# Mutating a two-helix minibinder against a 16S rRNA dimethyltransferase

This site asks a binder to deal with two kinds of chemistry at once: leucine, isoleucine, phenylalanine and proline side chains lie alongside charged arginines, lysines and a glutamate. The target is 16S rRNA (adenine1518-N6/adenine1519-N6)-dimethyltransferase from Hyphomicrobiales, possibly just one domain of it, and the binder has 66 residues. All structures and all shifts in binding described here are computed predictions, with no measurement to confirm them.

Target sequence: MFQREVAKRITATPHSPHYGRLSVLIGWRAIAKIAFDVPPQAFTPIPKVTSSVVHIIPRPQPLSCSTQKLSLVTKAAFGQKRKMLRQSLKTIGGEILLEKSGIDGTRRAETLSISEFVSLANLVI

Starting binder: NREARNEVMRMLPRIINIIYDLMQELEEAEDGGGDEDEKKRIKRILDDAYDIMLFLLSILGRMAAQ

In silico complex, binder last:
């Protein structure tokens, strides 16, 4: 069981305000869906927030990439708030990665699919 | 094996909650003018927590592919 805010992050899809590094890394290896919410009044002591039950199923065939490289790319991409990818990925040679992947460097990390992040990761040397 | 899968499924929510709490702690330190050593400590712990989560997910993925 998670706080609803955590549940939203681990189940979020691109363009969601909750989509971030946690969403990409979990979504790469698993399918996560909110099953139902639990109101705060169901607990003692009463927490300040709603809780959610999340169903997590591992993907039998996740997109192939190095864990270390995907972790590196997502850390850089989401590490600088409100920055376009060509700026946030500078520290890891992102201009070459963006060119080779065909991903528009003016996009923000929140708009990239998991498969787009995997494409960037597979180009990291 | 069934016991290893159950252990991973028990640990995974705990590490995800730790990651979220560290993310909130880092945000507060950045907003509240926390010193650079504290921010660096939080970032290092956060990196380790993500590595643990990714390790657990890799174990779970191997079990699903059996």

Each mutant is made from, and compared with, the best design so far, called the reference.

## Glu28→Ala

Binder Glu28, in helix 1, has no stable contact with the target. With alanine, predicted affinity is about the same, and the starting design remains the reference. Alanine makes no lasting contact either, so this side chain probably matters little.

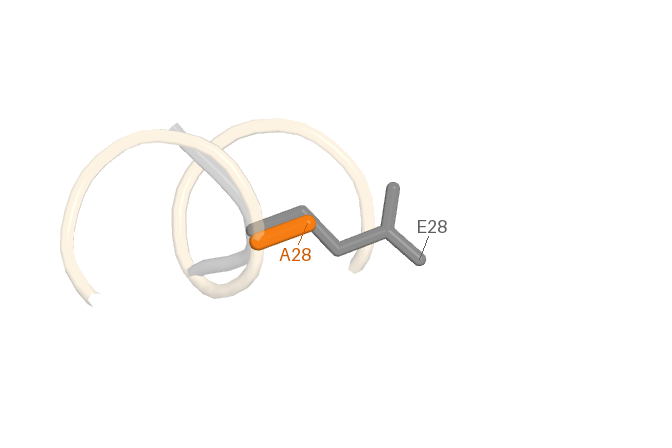
Glu28→Ala, with the old side chain gray and the new one orange; target residues, blue in other close-ups, are too distant to draw. These views use one predicted model apiece and draw its polar contacts as dashes; a bond that most other predictions lack is treated as absent in the text.

## Tyr50→Gln

Tyr50, in binder helix 2, lies against target Arg21, Leu22 and Leu25. Glutamine is predicted to weaken binding greatly. It hydrogen-bonds to Arg21 and still meets Leu25, but loses Leu22. Even with a new salt bridge from binder Asp47 to Arg21, polar contacts apparently cannot replace the ring's broad surface.

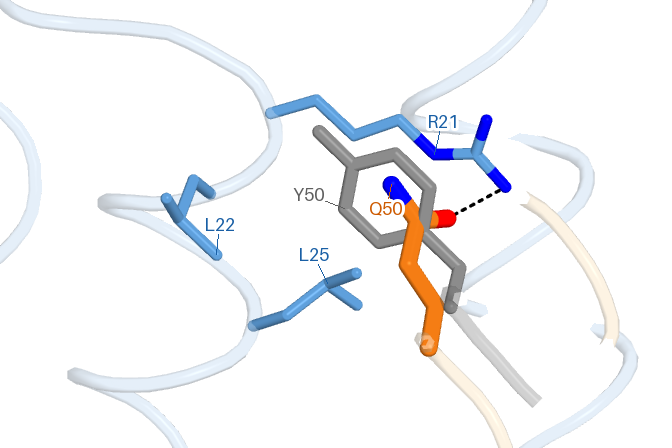
Tyr50→Gln with target Arg21, Leu22 and Leu25.

## Gln24→Lys

Gln24, in binder helix 1, only grazes target Arg9. Lysine leaves predicted affinity essentially unchanged and is not kept. It finds no consistent partner, suggesting that the glancing contact is worth little.

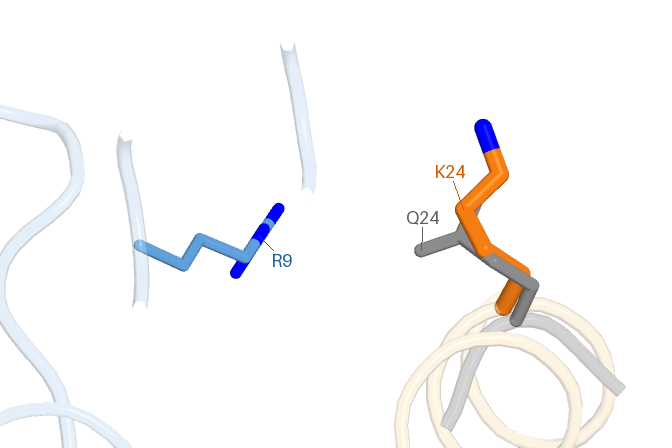
Gln24→Lys near target Arg9.

## Gly32→Asn

Gly32, in binder helix 1, does not engage the target. The asparagine mutant is predicted to bind about as well as the reference, which stays. Asn32 also lacks a steady partner. The salt bridge between binder Glu27 and target Lys81 disappears, apparently at little cost.

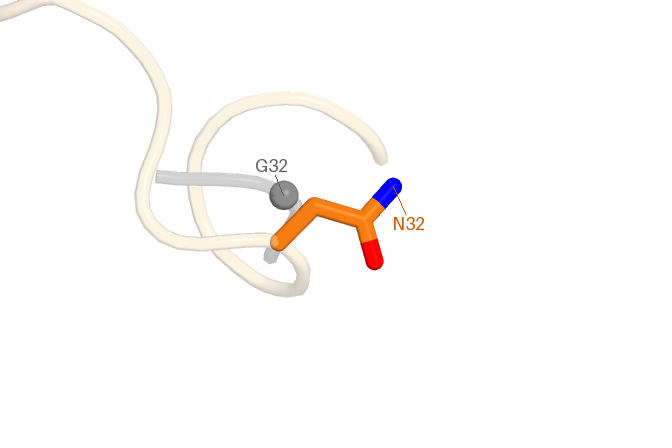
Gly32→Asn, with no target residue close enough to draw.

## Ile19→Asp

Ile19, in binder helix 1, rests on target Leu22. Predicted affinity is far lower with aspartate. Asp19 hardly reaches Leu22, and binder Tyr50 loses that contact too. A short, charged side chain is probably a poor fit against this leucine, which offers nothing in return for the water a carboxylate must shed.

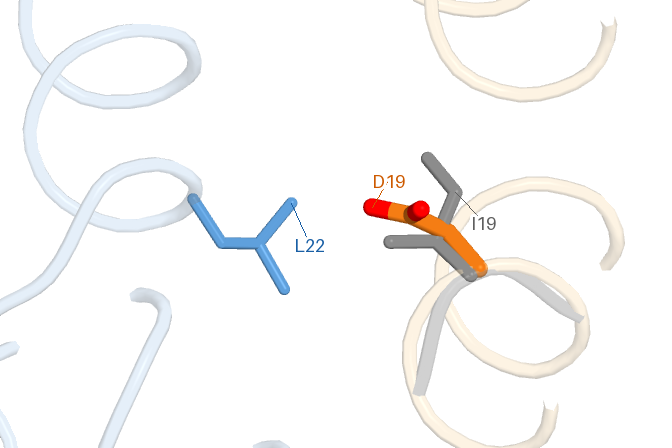
Ile19→Asp beside target Leu22.

## Leu12→Lys

Leu12, in binder helix 1, contacts Ile56 on a target strand. Lysine is predicted to weaken binding sharply. It only brushes Ile56, and binder Ala64 leaves target Pro58. New contacts by binder Met23 and Asp47 do not make up for what is likely a loss of hydrophobic burial.

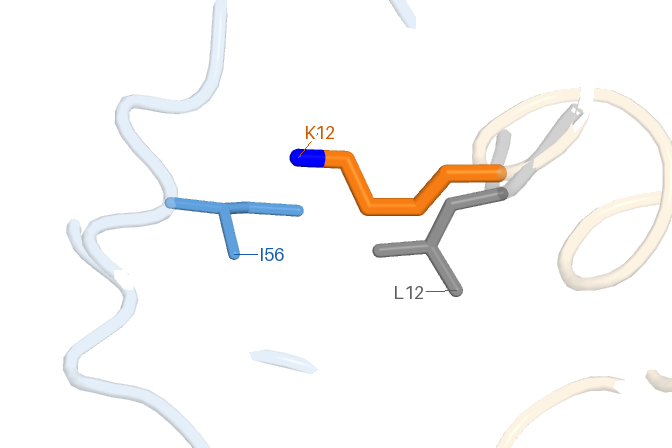
Leu12→Lys beside target Ile56.

## Asn17→Val

Asn17, in binder helix 1, touches Phe2 in a target loop. Valine makes no appreciable difference to predicted affinity, so asparagine stays. Val17 meets the same ring, and its greater hydrophobicity seems to earn nothing.

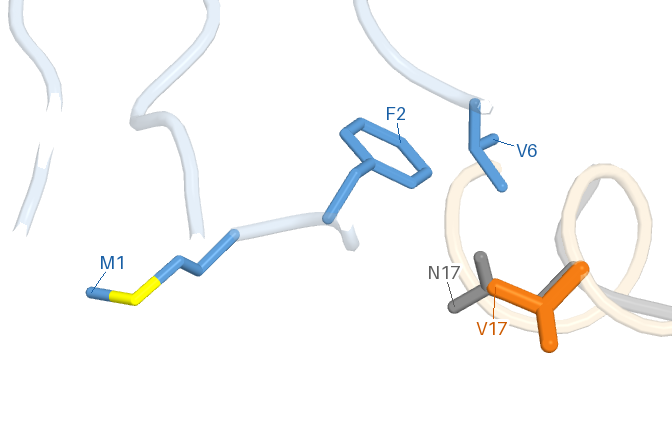
Asn17→Val with target Met1, Phe2 and Val6.

## Glu27→Leu

Glu27, in binder helix 1, forms a salt bridge with target Lys81. Predicted binding holds level with leucine, and the reference stands. Leu27 barely reaches the lysine and cannot pair with its charge, supporting the idea that the bridge is dispensable.

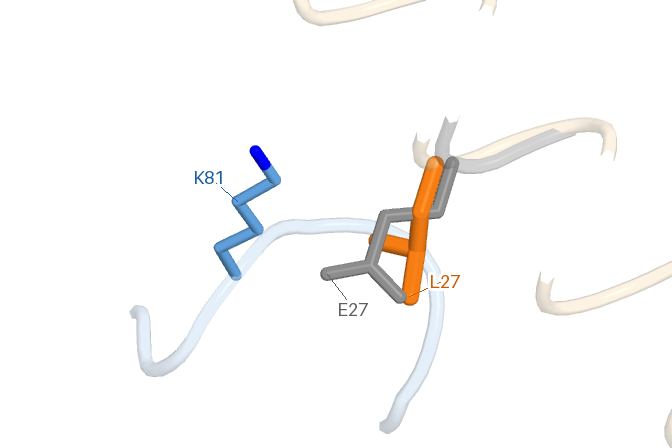
Glu27→Leu near target Lys81.

## Leu60→Ala

Leu60, in binder helix 2, sits against Pro58 on a target strand. Predicted affinity is higher with alanine, and this mutant becomes the reference. Ala60 retains the contact. Binder Met9 now reaches Pro58 while Ala64 leaves it, and binder Ala65 meets target Pro60. The smaller side chain may let both helices settle more comfortably around these rigid prolines.

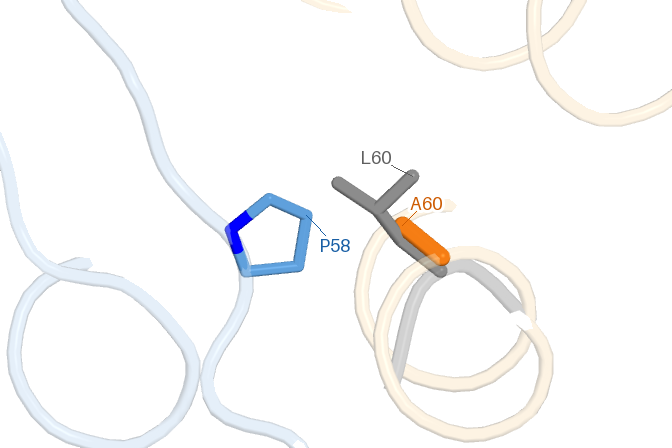
Leu60→Ala beside target Pro58.

## Glu27→Asn

In the new reference, binder Glu27 still pairs with target Lys81. Asparagine is predicted to be neutral for binding and is not adopted. Like leucine, it only skims Lys81. The ion pair may gain little over leaving both charges in water.

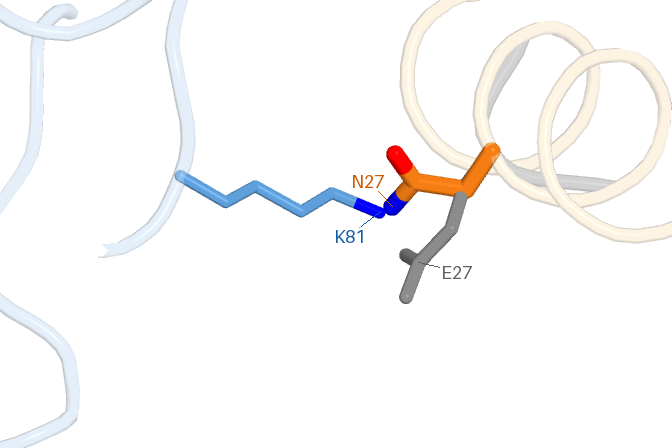
Glu27→Asn near target Lys81.

## Tyr50→Asn

Binder Tyr50 continues to span target Arg21, Leu22 and Leu25. With asparagine, predicted affinity is lower. Asn50 keeps only Leu25, while binder Asp47 again pairs with Arg21. As with glutamine, a smaller polar residue probably covers too little of this target helix.

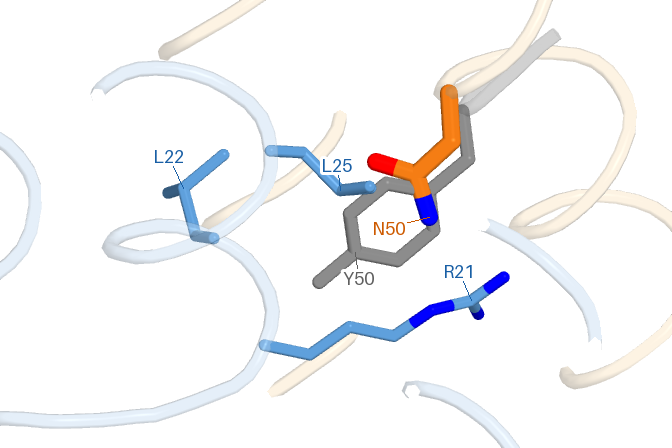
Tyr50→Asn with target Arg21, Leu22 and Leu25.

## Asn17→Asp

Binder Asn17 lies against target Phe2. Aspartate gives about the same predicted affinity and is not carried forward. It makes only marginal contact with target Phe2 and Val6. Since both valine and aspartate are tolerated, this position likely sits at the interface's edge.

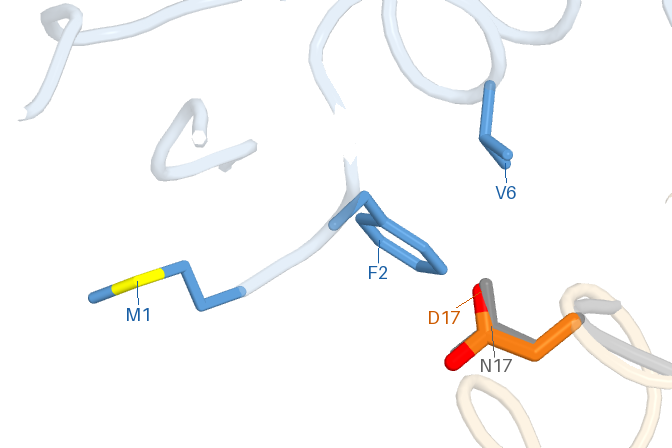
Asn17→Asp with target Met1, Phe2 and Val6.

## Ile19→Phe

Binder Ile19 has target Leu22 as its partner. Phenylalanine is predicted to weaken binding greatly. The ring still contacts Leu22, but binder Tyr50 trades target Arg21 and Leu22 for Ser71, and binder Met9 loses target Pro58. The extra bulk probably displaces its neighbours, so this position seems to need a particular size as well as hydrophobicity.

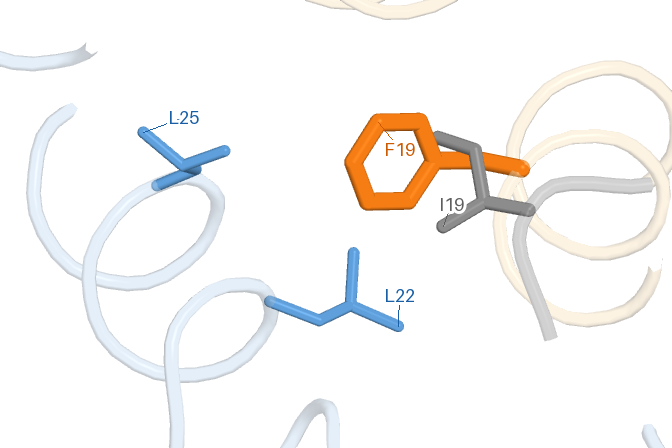
Ile19→Phe with target Leu22 and Leu25.

## Tyr20→Pro

Tyr20, in binder helix 1, covers Glu5, Val6 and Arg9 on a target helix. The proline mutant has lower predicted affinity. Only the Val6 contact survives. Lost ring surface is a likely cause, though proline also lacks the backbone NH that a helix uses for hydrogen bonding, and this mutant cannot separate the two effects.

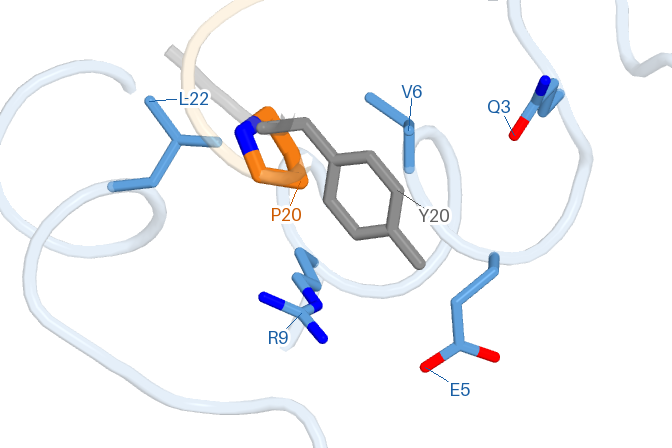
Tyr20→Pro with target residues including Glu5, Val6 and Arg9.

## Leu54→Gln

Leu54, in binder helix 2, nestles among target Leu25, Trp28 and Thr67. Predicted affinity is much lower with glutamine. It keeps these neighbours and adds a hydrogen bond to the Leu25 backbone, while binder Met23 and Asp47 gain contacts. Burying the amide plausibly costs more than these additions return.

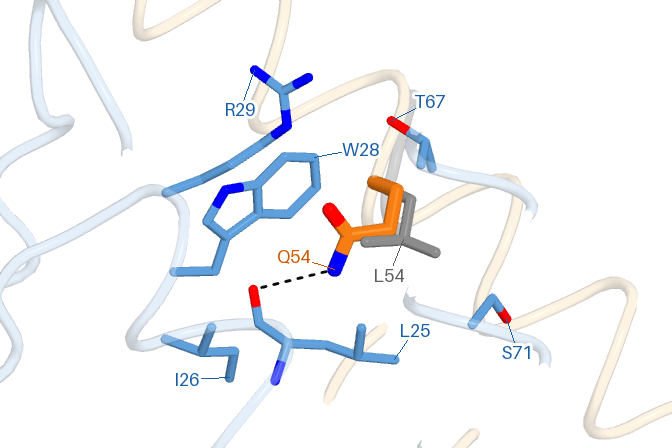
Leu54→Gln with target residues including Leu25, Trp28 and Thr67.

## Leu54→Phe

The same binder leucine, touching target Leu25, Trp28 and Thr67, now becomes phenylalanine. This mutation is predicted to weaken binding markedly. The partners are unchanged, so the contacts alone do not explain the loss. A large, flat ring may simply fit the space less well.

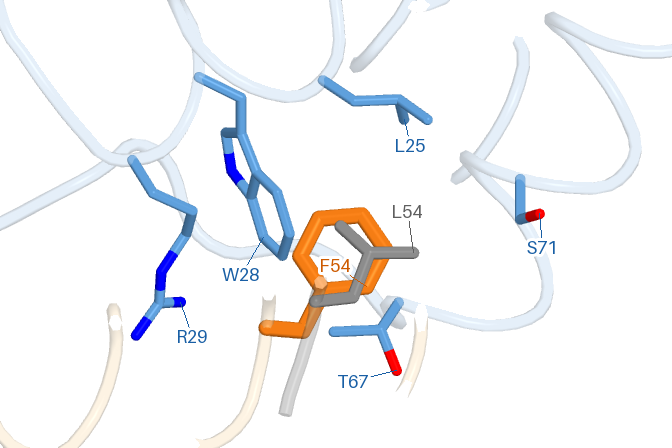
Leu54→Phe with target residues including Leu25, Trp28 and Thr67.

## Pro13→Ser

Pro13, in binder helix 1, leans on target Phe2. Serine is predicted to strengthen binding, and it joins Ala60 in the new reference. Ser13 still touches Phe2, so the contacts offer no clear explanation. One possibility is that restoring a backbone NH makes the helix more regular.

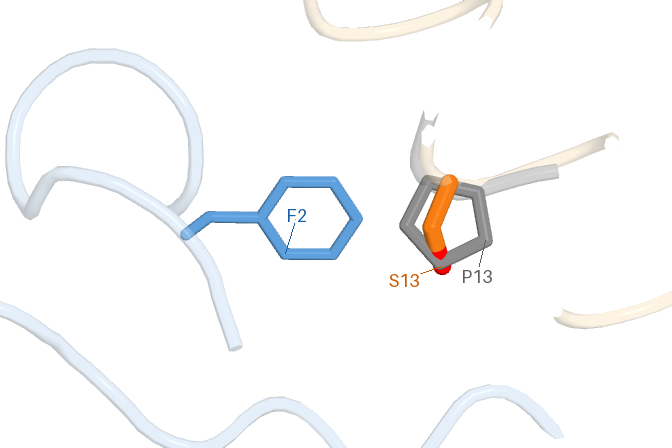
Pro13→Ser beside target Phe2.

## Met53→Leu

Met53, in binder helix 2, reaches target Leu22, Leu25 and Ile26. With leucine, predicted affinity is about unchanged, so methionine stays. Leu53 retains only Ile26, while binder Ala64 regains target Pro58. That gain may offset the losses, or neighbouring binder residues may already cover the target leucines adequately.

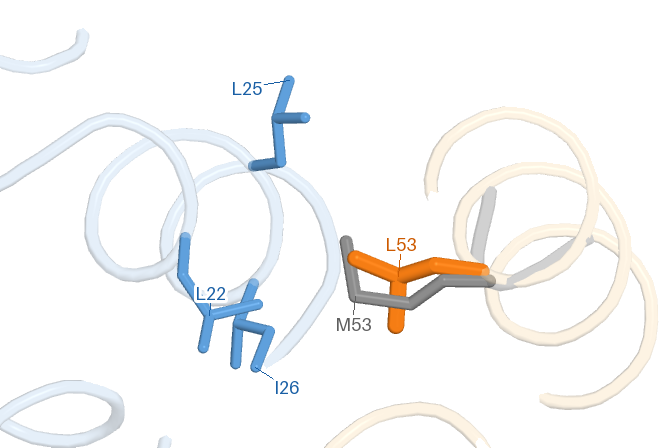
Met53→Leu with target Leu22, Leu25 and Ile26.

## Pro13→Ser/Leu60→Ala

The best design carries Pro13→Ser/Leu60→Ala. Its predicted affinity is far higher than the starting binder's, and its interface is modelled with confidence.

Final binder: NREARNEVMRMLSRIINIIYDLMQELEEAEDGGGDEDEKKRIKRILDDAYDIMLFLLSIAGRMAAQ

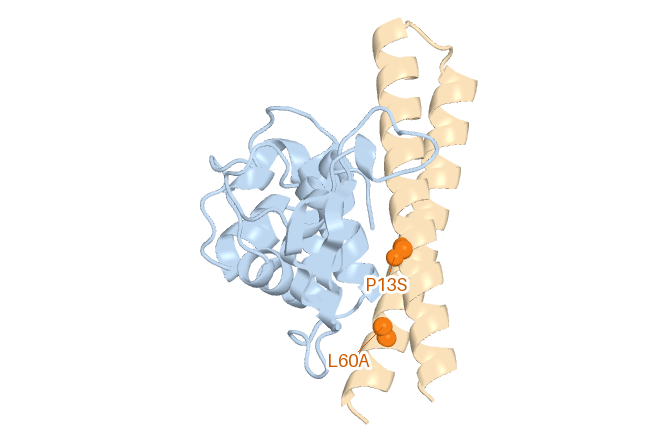
The final complex, with the target pale blue, the binder pale orange and the Pro13→Ser/Leu60→Ala side chains as orange spheres.

## What this target wants

The predictions favor closely fitted nonpolar cover over target Leu22, Leu25 and Ile26. On the binder, that means a medium aliphatic residue at Ile19 and Leu54 and a broad ring at Tyr50, with Tyr20 providing another ring over target Glu5, Val6 and Arg9. Binder Ile16 and Leu57 contact target Ile26 but are untested, and Met53 tolerates leucine. Binder position 12 prefers leucine to lysine, although Met9 is the residue against target Ile56 in the final model.

The models also favor a small alanine at binder position 60, facing target Pro58, and serine over proline at 13, facing target Phe2. The mutations tried at 17, 24, 27, 28 and 32 make little predicted difference. What the predictions argue against is charge at 12 or 19, amides at 50 or 54, aromatic bulk at 19 or 54, and proline at 13 or 20.